The target is a DUF6415 family natural product biosynthesis protein from Streptomyces.

Target sequence: MISTDHLAAPMLPSMGLLSEAQVRGQDCVFCGAMAAIDLGRQDAKCLDAVVSWFPRACRACAGGGYVDGLIAAACAACRDLPRPEQMLDLYLRLRHEVRRRLPIAQKAVQSADQGTLGWHAHQRIVDAAKDALLEPTGDDPSPLVLAMRCSELGRRLTDLTPYQPESVALTAARAEARRKTPARSQPPRGAPE

Starting minibinder sequence: PPETREEEQARVRRQVEVMFVMAPVFIARVLSRPDLSNEEKVNKLRQVKDDAEEYIRQMRELEVNSEEKLRRLEELIEELEELIEEVERR

Predicted structure:
């Protein structure tokens, strides 16, 4: 079983939570700064239809800097008190990033000499991440409970930063390369540059 | 796969400790936010109270025998009841 192509790239913020400029690719989907890097065509559910959109990111976020913003948002969730849909989106994006990094950390455990301090350090990070991913949220978690889950995932993601998956920039470069192969030409995206 | 009972107990202990750290921050921000109506403040405070009551139920069901945690959760609930009444009177 292929464990997941959906984990090859970061989860983008939900389109319904983005500004018009972010949706149209003028602004970075992660931070709102001026965009530079195409992330490739995405499909999103919009009401009762699936629509295509062409998100972009600034160079800092495409190079991996979006993770710092995600961790900061996790730590600030109680102070910011975002709307429930924004909090859930943050939770799902945090989970996704932890899930993306977990196999890399597991390979570090396998590569370390068993029983050494290094092996135990990697194993603790792996075990904590697994536990955080398995914590239930319940059917209708309160804002505080959801913030608590986000805070825990933020701490797990902080520990997981050394286990870096393919960067957003490299993922975008692969998407660009696929557009140049014989998958038929596409119309230009709406974002010039 | 489902957690063992010991894993469940450990999880609830950790979650209650996190709540003790985060609930005061959350409550302070709810009370201080100028963009929240009194009704919104009361609703958010009631949700914290419900969370604390749920943790008490879980601790008792799982036989997590920590009288200190149970007392602290009960103190939090009493504080929330007082804060809710105060906000409702504004």
């Amino acid at each position: 079983m292929i464990s997941t192509d959906h984990l090859a790239a970061p989860m983008l913020p939900s389109m319904g939570l983005l500004s018009e400029a972010q949706v149209r690719g003028q602004d970075c989907v992660f931070c709102g700064a001026m965009a530079a890097i195409d992330l490739g065509r995405q499909d999103a559910k919009c009401l009762d239809a699936v629509v295509s959109w062409f998100p972009r990111a600034c160079r800092a976020c495409a190079g991996g800097g979006y993770v710092d913003g995600l961790i900061a948002a996790a730590c600030a969730a109680c102070r910011d008190l975002p709307r429930p849909e924004q909090m859930l989106d943050l939770y799902l994006r945090l989970r996704h990033e932890v899930r993306r990094r977990l196999p890399i950390a597991q390979k570090a455990v396998q590569s370390a000499d068993q029983g050494t301090l290094g092996w135990h350090a990697h194993q603790r990070i792996v075990d904590a991440a697994k536990d955080a991913l398995l914590e239930p949220t319940g059917d209708d978690p309160s804002p505080l409970v959801l913030a608590m889950r986000c805070s825990e995932l933020g701490r797990r993601l902080t520990d997981l930063t050394p286990y870096q998956p393919e960067s957003v920039a490299l993922t975008a470069a692969r998407a660009e390369a696929r557009r140049k192969t014989p998958a038929r030409s596409q119309p230009p995206r709406g974002a010039p540059e | 796969p489902p957690e063992t009972r010991e894993e469940e107990q450990a999880r609830v202990r950790r979650q209650v400790e996190v709540m003790f750290v985060m609930a005061p921050v959350f409550i302070a921000r709810v009370l201080s936010r100028p963009d929240l109506s009194n009704e919104e403040k009361v609703n958010k405070l009631r949700q914290v109270k419900d969370d604390a009551e749920e943790y008490i139920r879980q601790m008792r069901e799982l036989e997590v025998n920590s009288e200190e945690k149970l007392r602290r959760l009960e103190e939090l609930i009493e504080e929330l009841e007082e804060l809710i009444e105060e906000v409702e009177r504004r």

Every structure and outcome described here is a prediction, and none rests on a binding measurement.

## Variant 1: positions 18 and 26

With the binder replacements V18T and F26M, the modelled interface deteriorates sharply. In the starting design, helix 1 rests V18 against target M148 and fits F26 among target C78, L81, P143 and L144. The variant cannot be placed reliably, so its contacts are unknown. Adding a hydroxyl and removing an aromatic ring may both suit this nonpolar surface poorly. The start remains the working design.

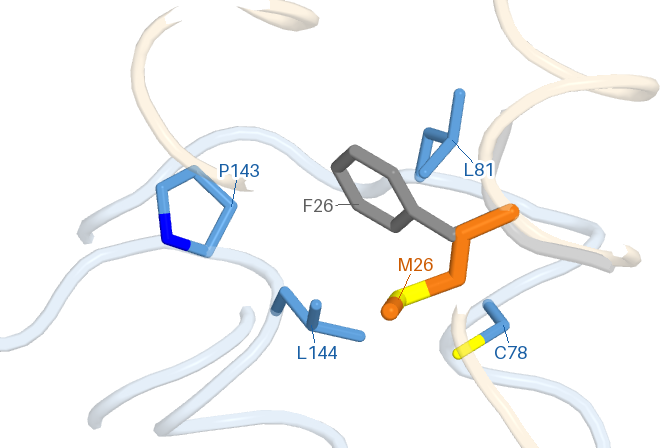
F26M is overlaid on the earlier pose, with the old side chain gray, the new one orange and target C78, L81, P143 and L144 blue. Dashes in these pictures mark polar contacts in a single prediction; only those that persist from model to model count as bonds in the text.

## Variant 2: positions 29 and 33

R29M and R33V make the modelled interface much worse. Binder R29 lies against target R79, while R33, in the loop after helix 1, touches target L81 and hydrogen-bonds to the backbone of D80. No dependable arrangement emerges for the variant, but a valine side chain cannot supply that bond.

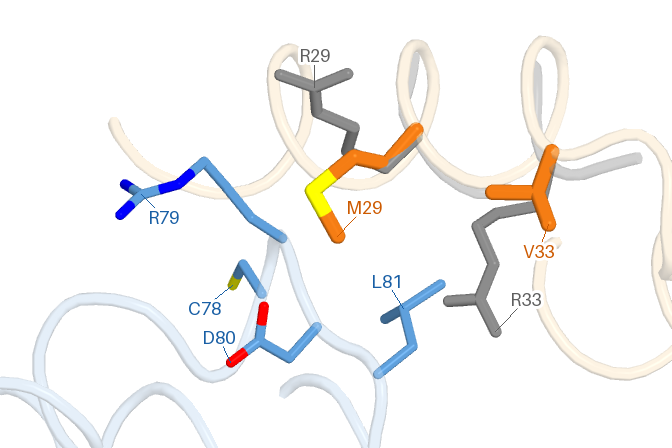
R29M and R33V are overlaid on the earlier pose beside target C78, R79, D80 and L81.

## Variant 3: positions 14 and 55

Pairing R14F with Y55W causes a large deterioration. Binder R14 forms a salt bridge with target E135, and Y55, on helix 2, grazes target M148 and R149. The new contacts are uncertain, though phenylalanine gives up the charge and tryptophan may need more room.

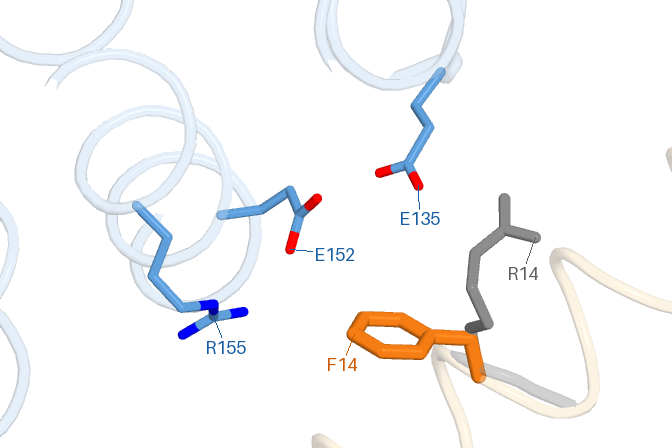
R14F is superimposed on the earlier pose near target E135, E152 and R155.

## Variant 4: positions 18 and 48

After V18R and V48L, the modelled interface deteriorates severely. The two binder valines meet target M148 and L144, respectively. A long, charged side chain and a larger aliphatic one could disturb this close fit, although the variant's position is too uncertain to show it.

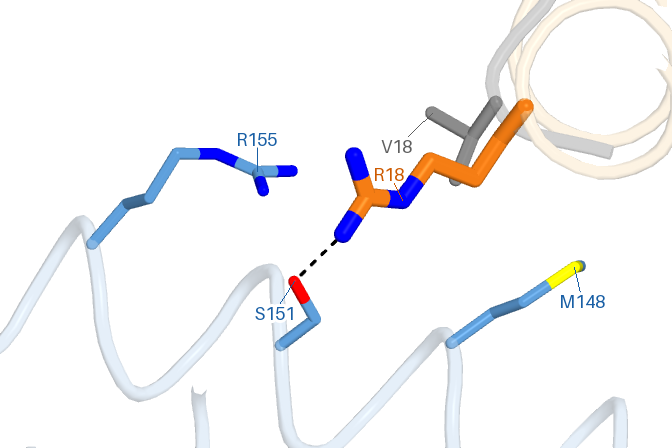
V18R appears with target M148, S151 and R155.

## Variant 5: positions 23 and 51

A23M with D51T gives a far poorer modelled interface. Binder A23 only brushes target L144, while D51 hydrogen-bonds to target S142. With no trustworthy new contacts, one can only infer that methionine crowds the site or that threonine is a poor substitute for the carboxylate.

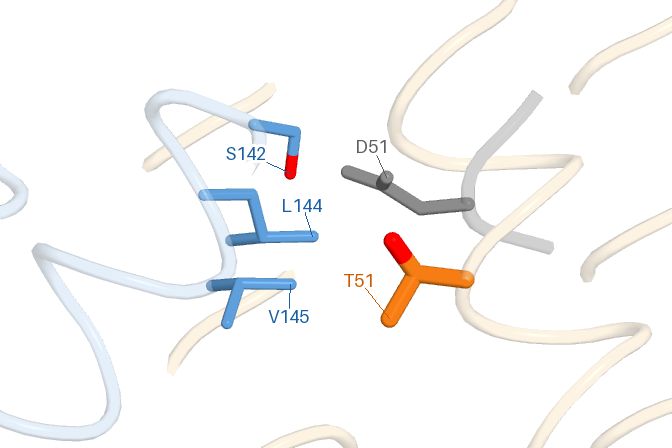
D51T is shown beside target S142, L144 and V145.

## Variant 6: positions 29 and 47

Under R29D and Q47F, the modelled interface deteriorates greatly. Binder R29 and Q47 originally lean on target R79 and P143, respectively. Aspartate might seem a good partner for R79, yet no clear docking results. Its low helix propensity or the bulk of phenylalanine could be responsible.

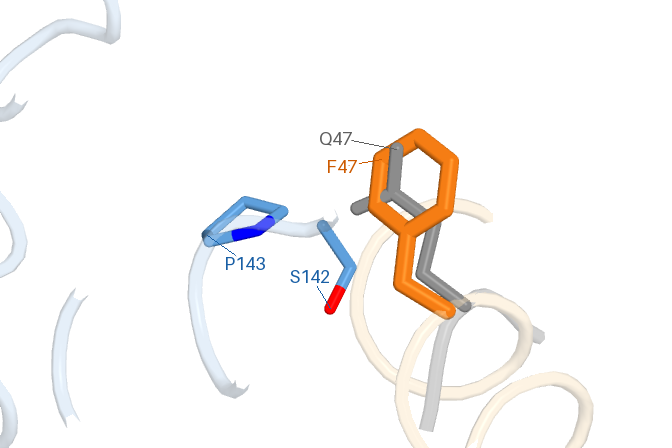
Q47F is laid over the earlier pose next to target S142 and P143.

## Variant 7: positions 22 and 51

Combining M22F and D51E brings a steep deterioration and leaves the binder's placement unresolved. Binder M22 nestles among target C78, A147, M148 and S151, where a rigid ring may fit less well than flexible methionine. Glutamate keeps the charge of D51, but its extra length could misalign the bond to target S142.

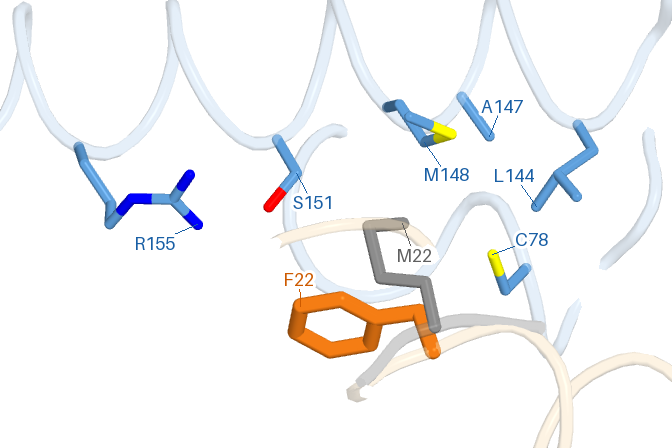
M22F is overlaid on the earlier pose among target C78, L144, A147, M148, S151 and R155.

## Variant 8: positions 19 and 33

With M19A and R33F, the modelled interface is much poorer, and the new contacts cannot be established. Alanine removes most of the side chain that reaches target L144 and M148. Phenylalanine could in principle cover target L81, but cannot reproduce arginine's bond to the D80 backbone.

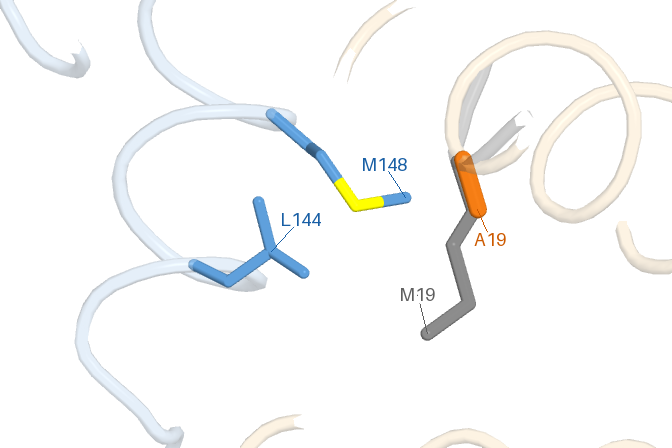
M19A is superimposed on the earlier pose with target L144 and M148.

## Variant 9: positions 19 and 22

M19V and M22F together make the modelled interface deteriorate heavily. Both binder methionines touch target M148, and without them no convincing complex is predicted. Valine and phenylalanine may adapt less readily to this surface. M22F again comes with a partner, so its own effect is unknown.

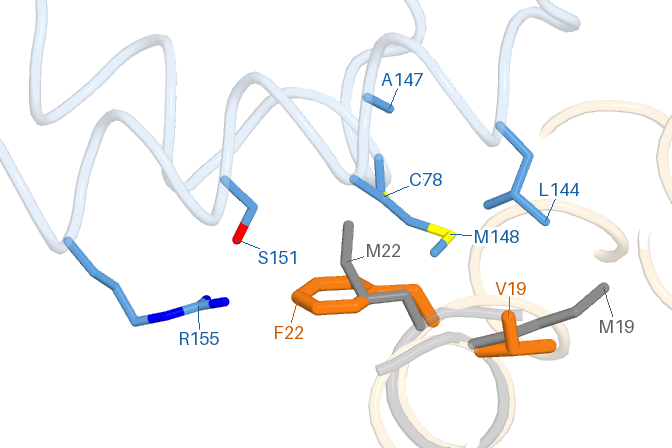
M19V and M22F appear among target C78, L144, A147, M148, S151 and R155.

## Variant 10: positions 26 and 48

F26L plus V48L produces a major deterioration. Binder F26 and V48 converge on target L144 from different helices. Both positions stay hydrophobic, yet the variant has no well-defined placement, which suggests that shape matters here as well as nonpolar character.

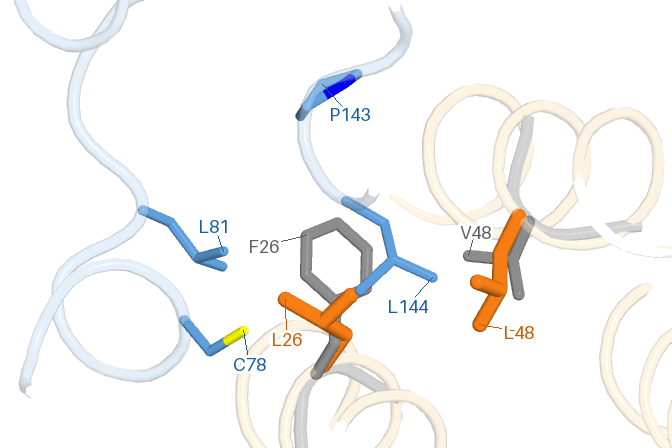
F26L and V48L are laid over the earlier pose near target C78, L81, P143 and L144.

## Variant 11: positions 23 and 33

When A23S accompanies R33A, the modelled interface deteriorates sharply, leaving the new geometry in doubt. Serine adds polarity where the binder skims target L144, and alanine is probably too short to replace the contacts of R33 with target D80 and L81.

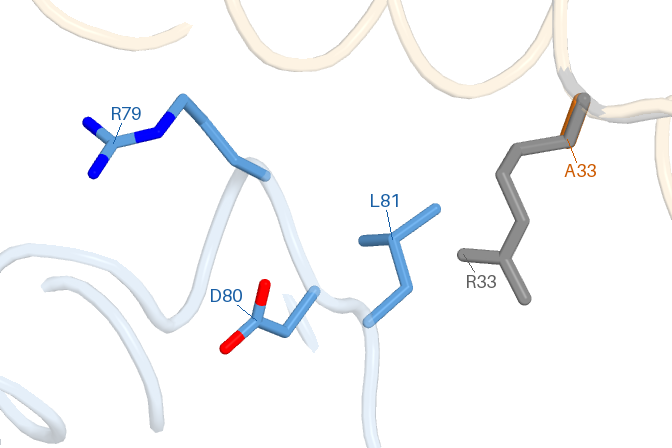
R33A is overlaid on the earlier pose beside target R79, D80 and L81.

## Variant 12: positions 51 and 55

D51I and Y55Q leave the modelled interface far worse. Isoleucine cannot keep the side-chain hydrogen bond to target S142, while glutamine removes the ring near target M148 and R149. The predicted complex is too uncertain to show what takes their place.

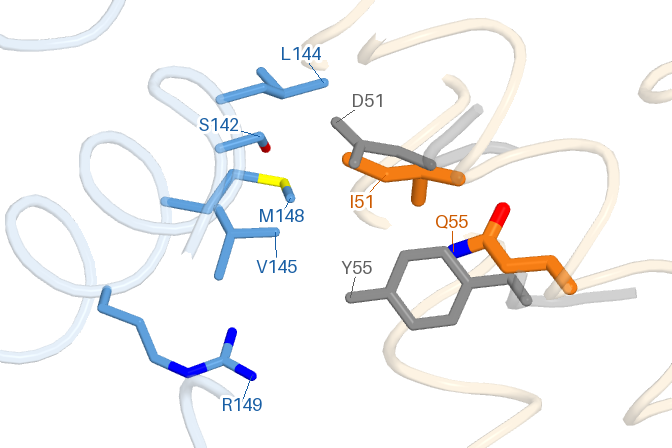
D51I and Y55Q are shown with target S142, L144, V145, M148 and R149.

## Variant 13: positions 23 and 48

A23L with V48T leads to a large deterioration. Binder A23 lightly touches target L144, and V48 sits against the same leucine. The new contacts are unresolved, but extra bulk on one side or a hydroxyl on the other may spoil the fit.

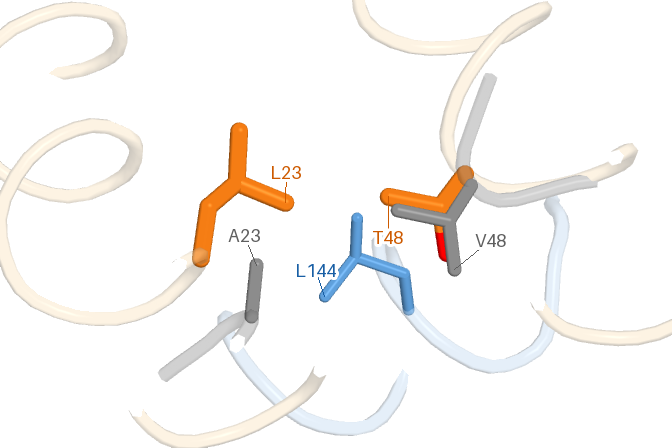
A23L and V48T appear with target L144.

## Variant 14: positions 15 and 33

With Q15K and R33K, the modelled interface improves greatly, and this variant becomes the working design. Binder Q15 only skirts target E135, M148 and R149, whereas K15 forms a salt bridge with E135. K33 keeps the contact with target L81 but loses the bond to the D80 backbone.

Other contacts shift too. Binder R11 moves from target P136 to L134. Binder E3 also reaches L134, though it comes close to the like charge of target D131. Binder M19 and Q47 lose touch with target L144 and P143, respectively. The new salt bridge plausibly helps, but neither replacement is tested alone.

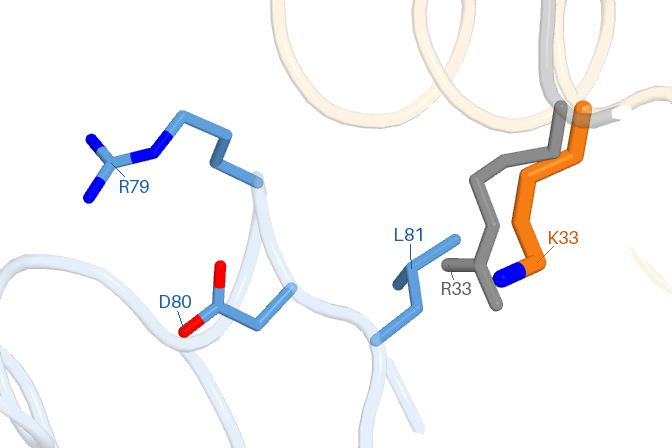
R33K is shown beside target R79, D80 and L81.

## Variant 15: positions 14 and 51

Adding R14K and D51T makes the modelled interface deteriorate severely. In the working design, R14 now pairs with target D131, and D51 touches target V145 while bonding to S142. The variant yields no reliable contacts. Lysine keeps the charge but may lack arginine's reach, and threonine removes the carboxylate.

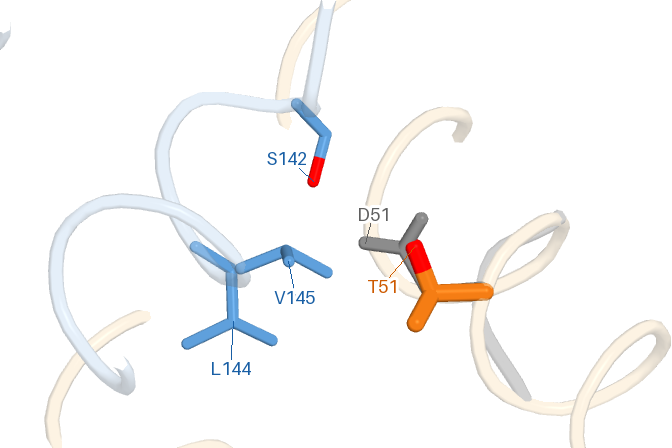
D51T is superimposed on the earlier pose near target S142, L144 and V145.

## Variant 16: positions 33 and 55

K33V and Y55L result in a much poorer modelled interface. Binder K33 lies along target L81, and Y55 now rests against target M148. Shorter, branched side chains may fail to reach these partners, although the variant's placement is unclear.

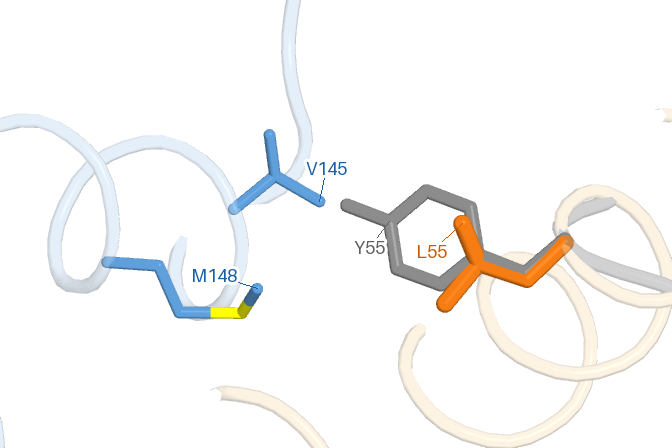
Y55L is laid over the earlier pose with target V145 and M148.

## Variant 17: positions 23 and 51

Following A23F and D51T, the modelled interface deteriorates steeply, with no settled binding geometry. Phenylalanine may crowd target L144, which alanine just brushes, and threonine may disrupt the contacts with target S142 and V145. Every variant containing D51T fares badly, which casts suspicion on it without isolating it.

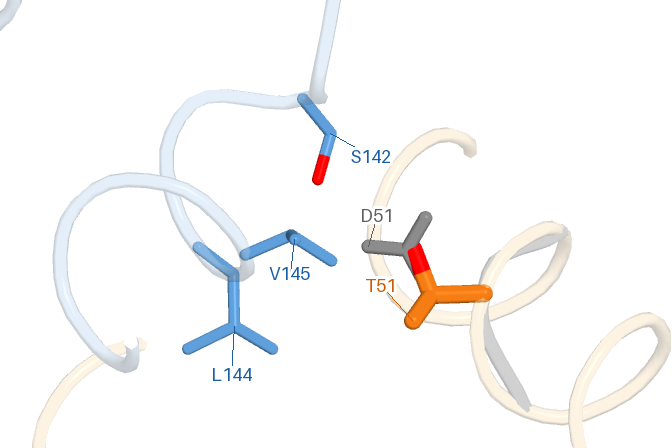
D51T is overlaid on the earlier pose beside target S142, L144 and V145.

## Variant 18: positions 28 and 29

With A28N and R29A, the modelled interface improves, and both replacements join the working design. Binder position 28 has no persistent target contact before or after. A29 gives up arginine's hydrogen bond to the backbone of target R79 but still touches R79 and L81.

Nearby, binder V25 gains contact with target C78, binder V30 meets target L81, and binder K33 bonds to the target D80 backbone. A small, helix-friendly alanine may let this stretch settle closer, though a contribution from N28 cannot be excluded.

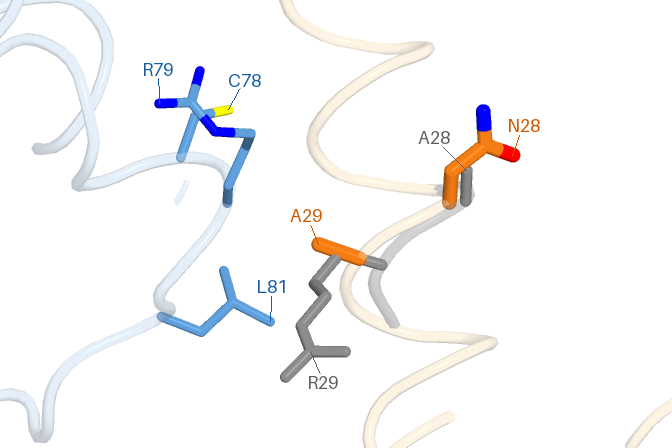
A28N and R29A appear with target C78, R79 and L81.

## What the predictions favor

The best design overall carries Q15K, A28N, R29A and R33K, and its modelled interface is confidently placed and far better than that of the start.

Final sequence: PPETREEEQARVRRKVEVMFVMAPVFINAVLSKPDLSNEEKVNKLRQVKDDAEEYIRQMRELEVNSEEKLRRLEELIEELEELIEEVERR

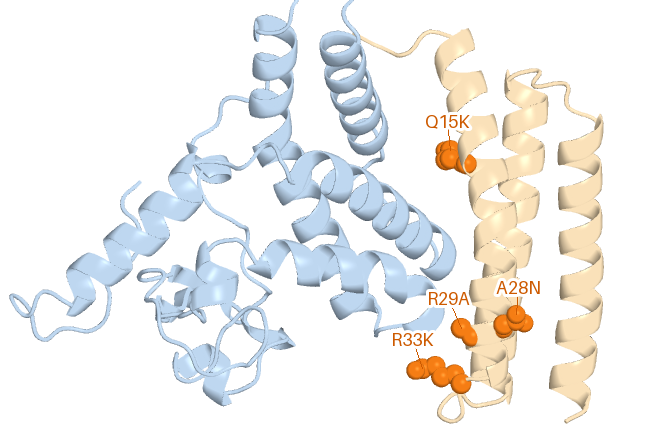
The whole final complex shows the target in pale blue, the binder in pale orange and the side chains that differ from the start as orange spheres.

The predictions favor keeping the binder's hydrophobic center: V18, M19 and Y55 against target M148, flexible M22 among target C78, A147, M148 and S151, and aromatic F26 with compact V48 around target L144. Beside these, they favor a small A23, Q47 against target P143, and D51 bonding to target S142.

At one edge, positive side chains suit target D131 and E135. In the final model, binder R11 pairs with both and R14 with D131, while the K15 salt bridge no longer appears. At the other edge, the favored combination is a small A29, nonpolar V25 and V30, and a long hydrogen-bond donor, K33, along target C78 to L81.

Because replacements always come in pairs, the warnings are tentative. The predictions argue against reshaping the hydrophobic center or making it more polar, enlarging A23, replacing R14 or D51, and putting a nonpolar side chain at binder position 33.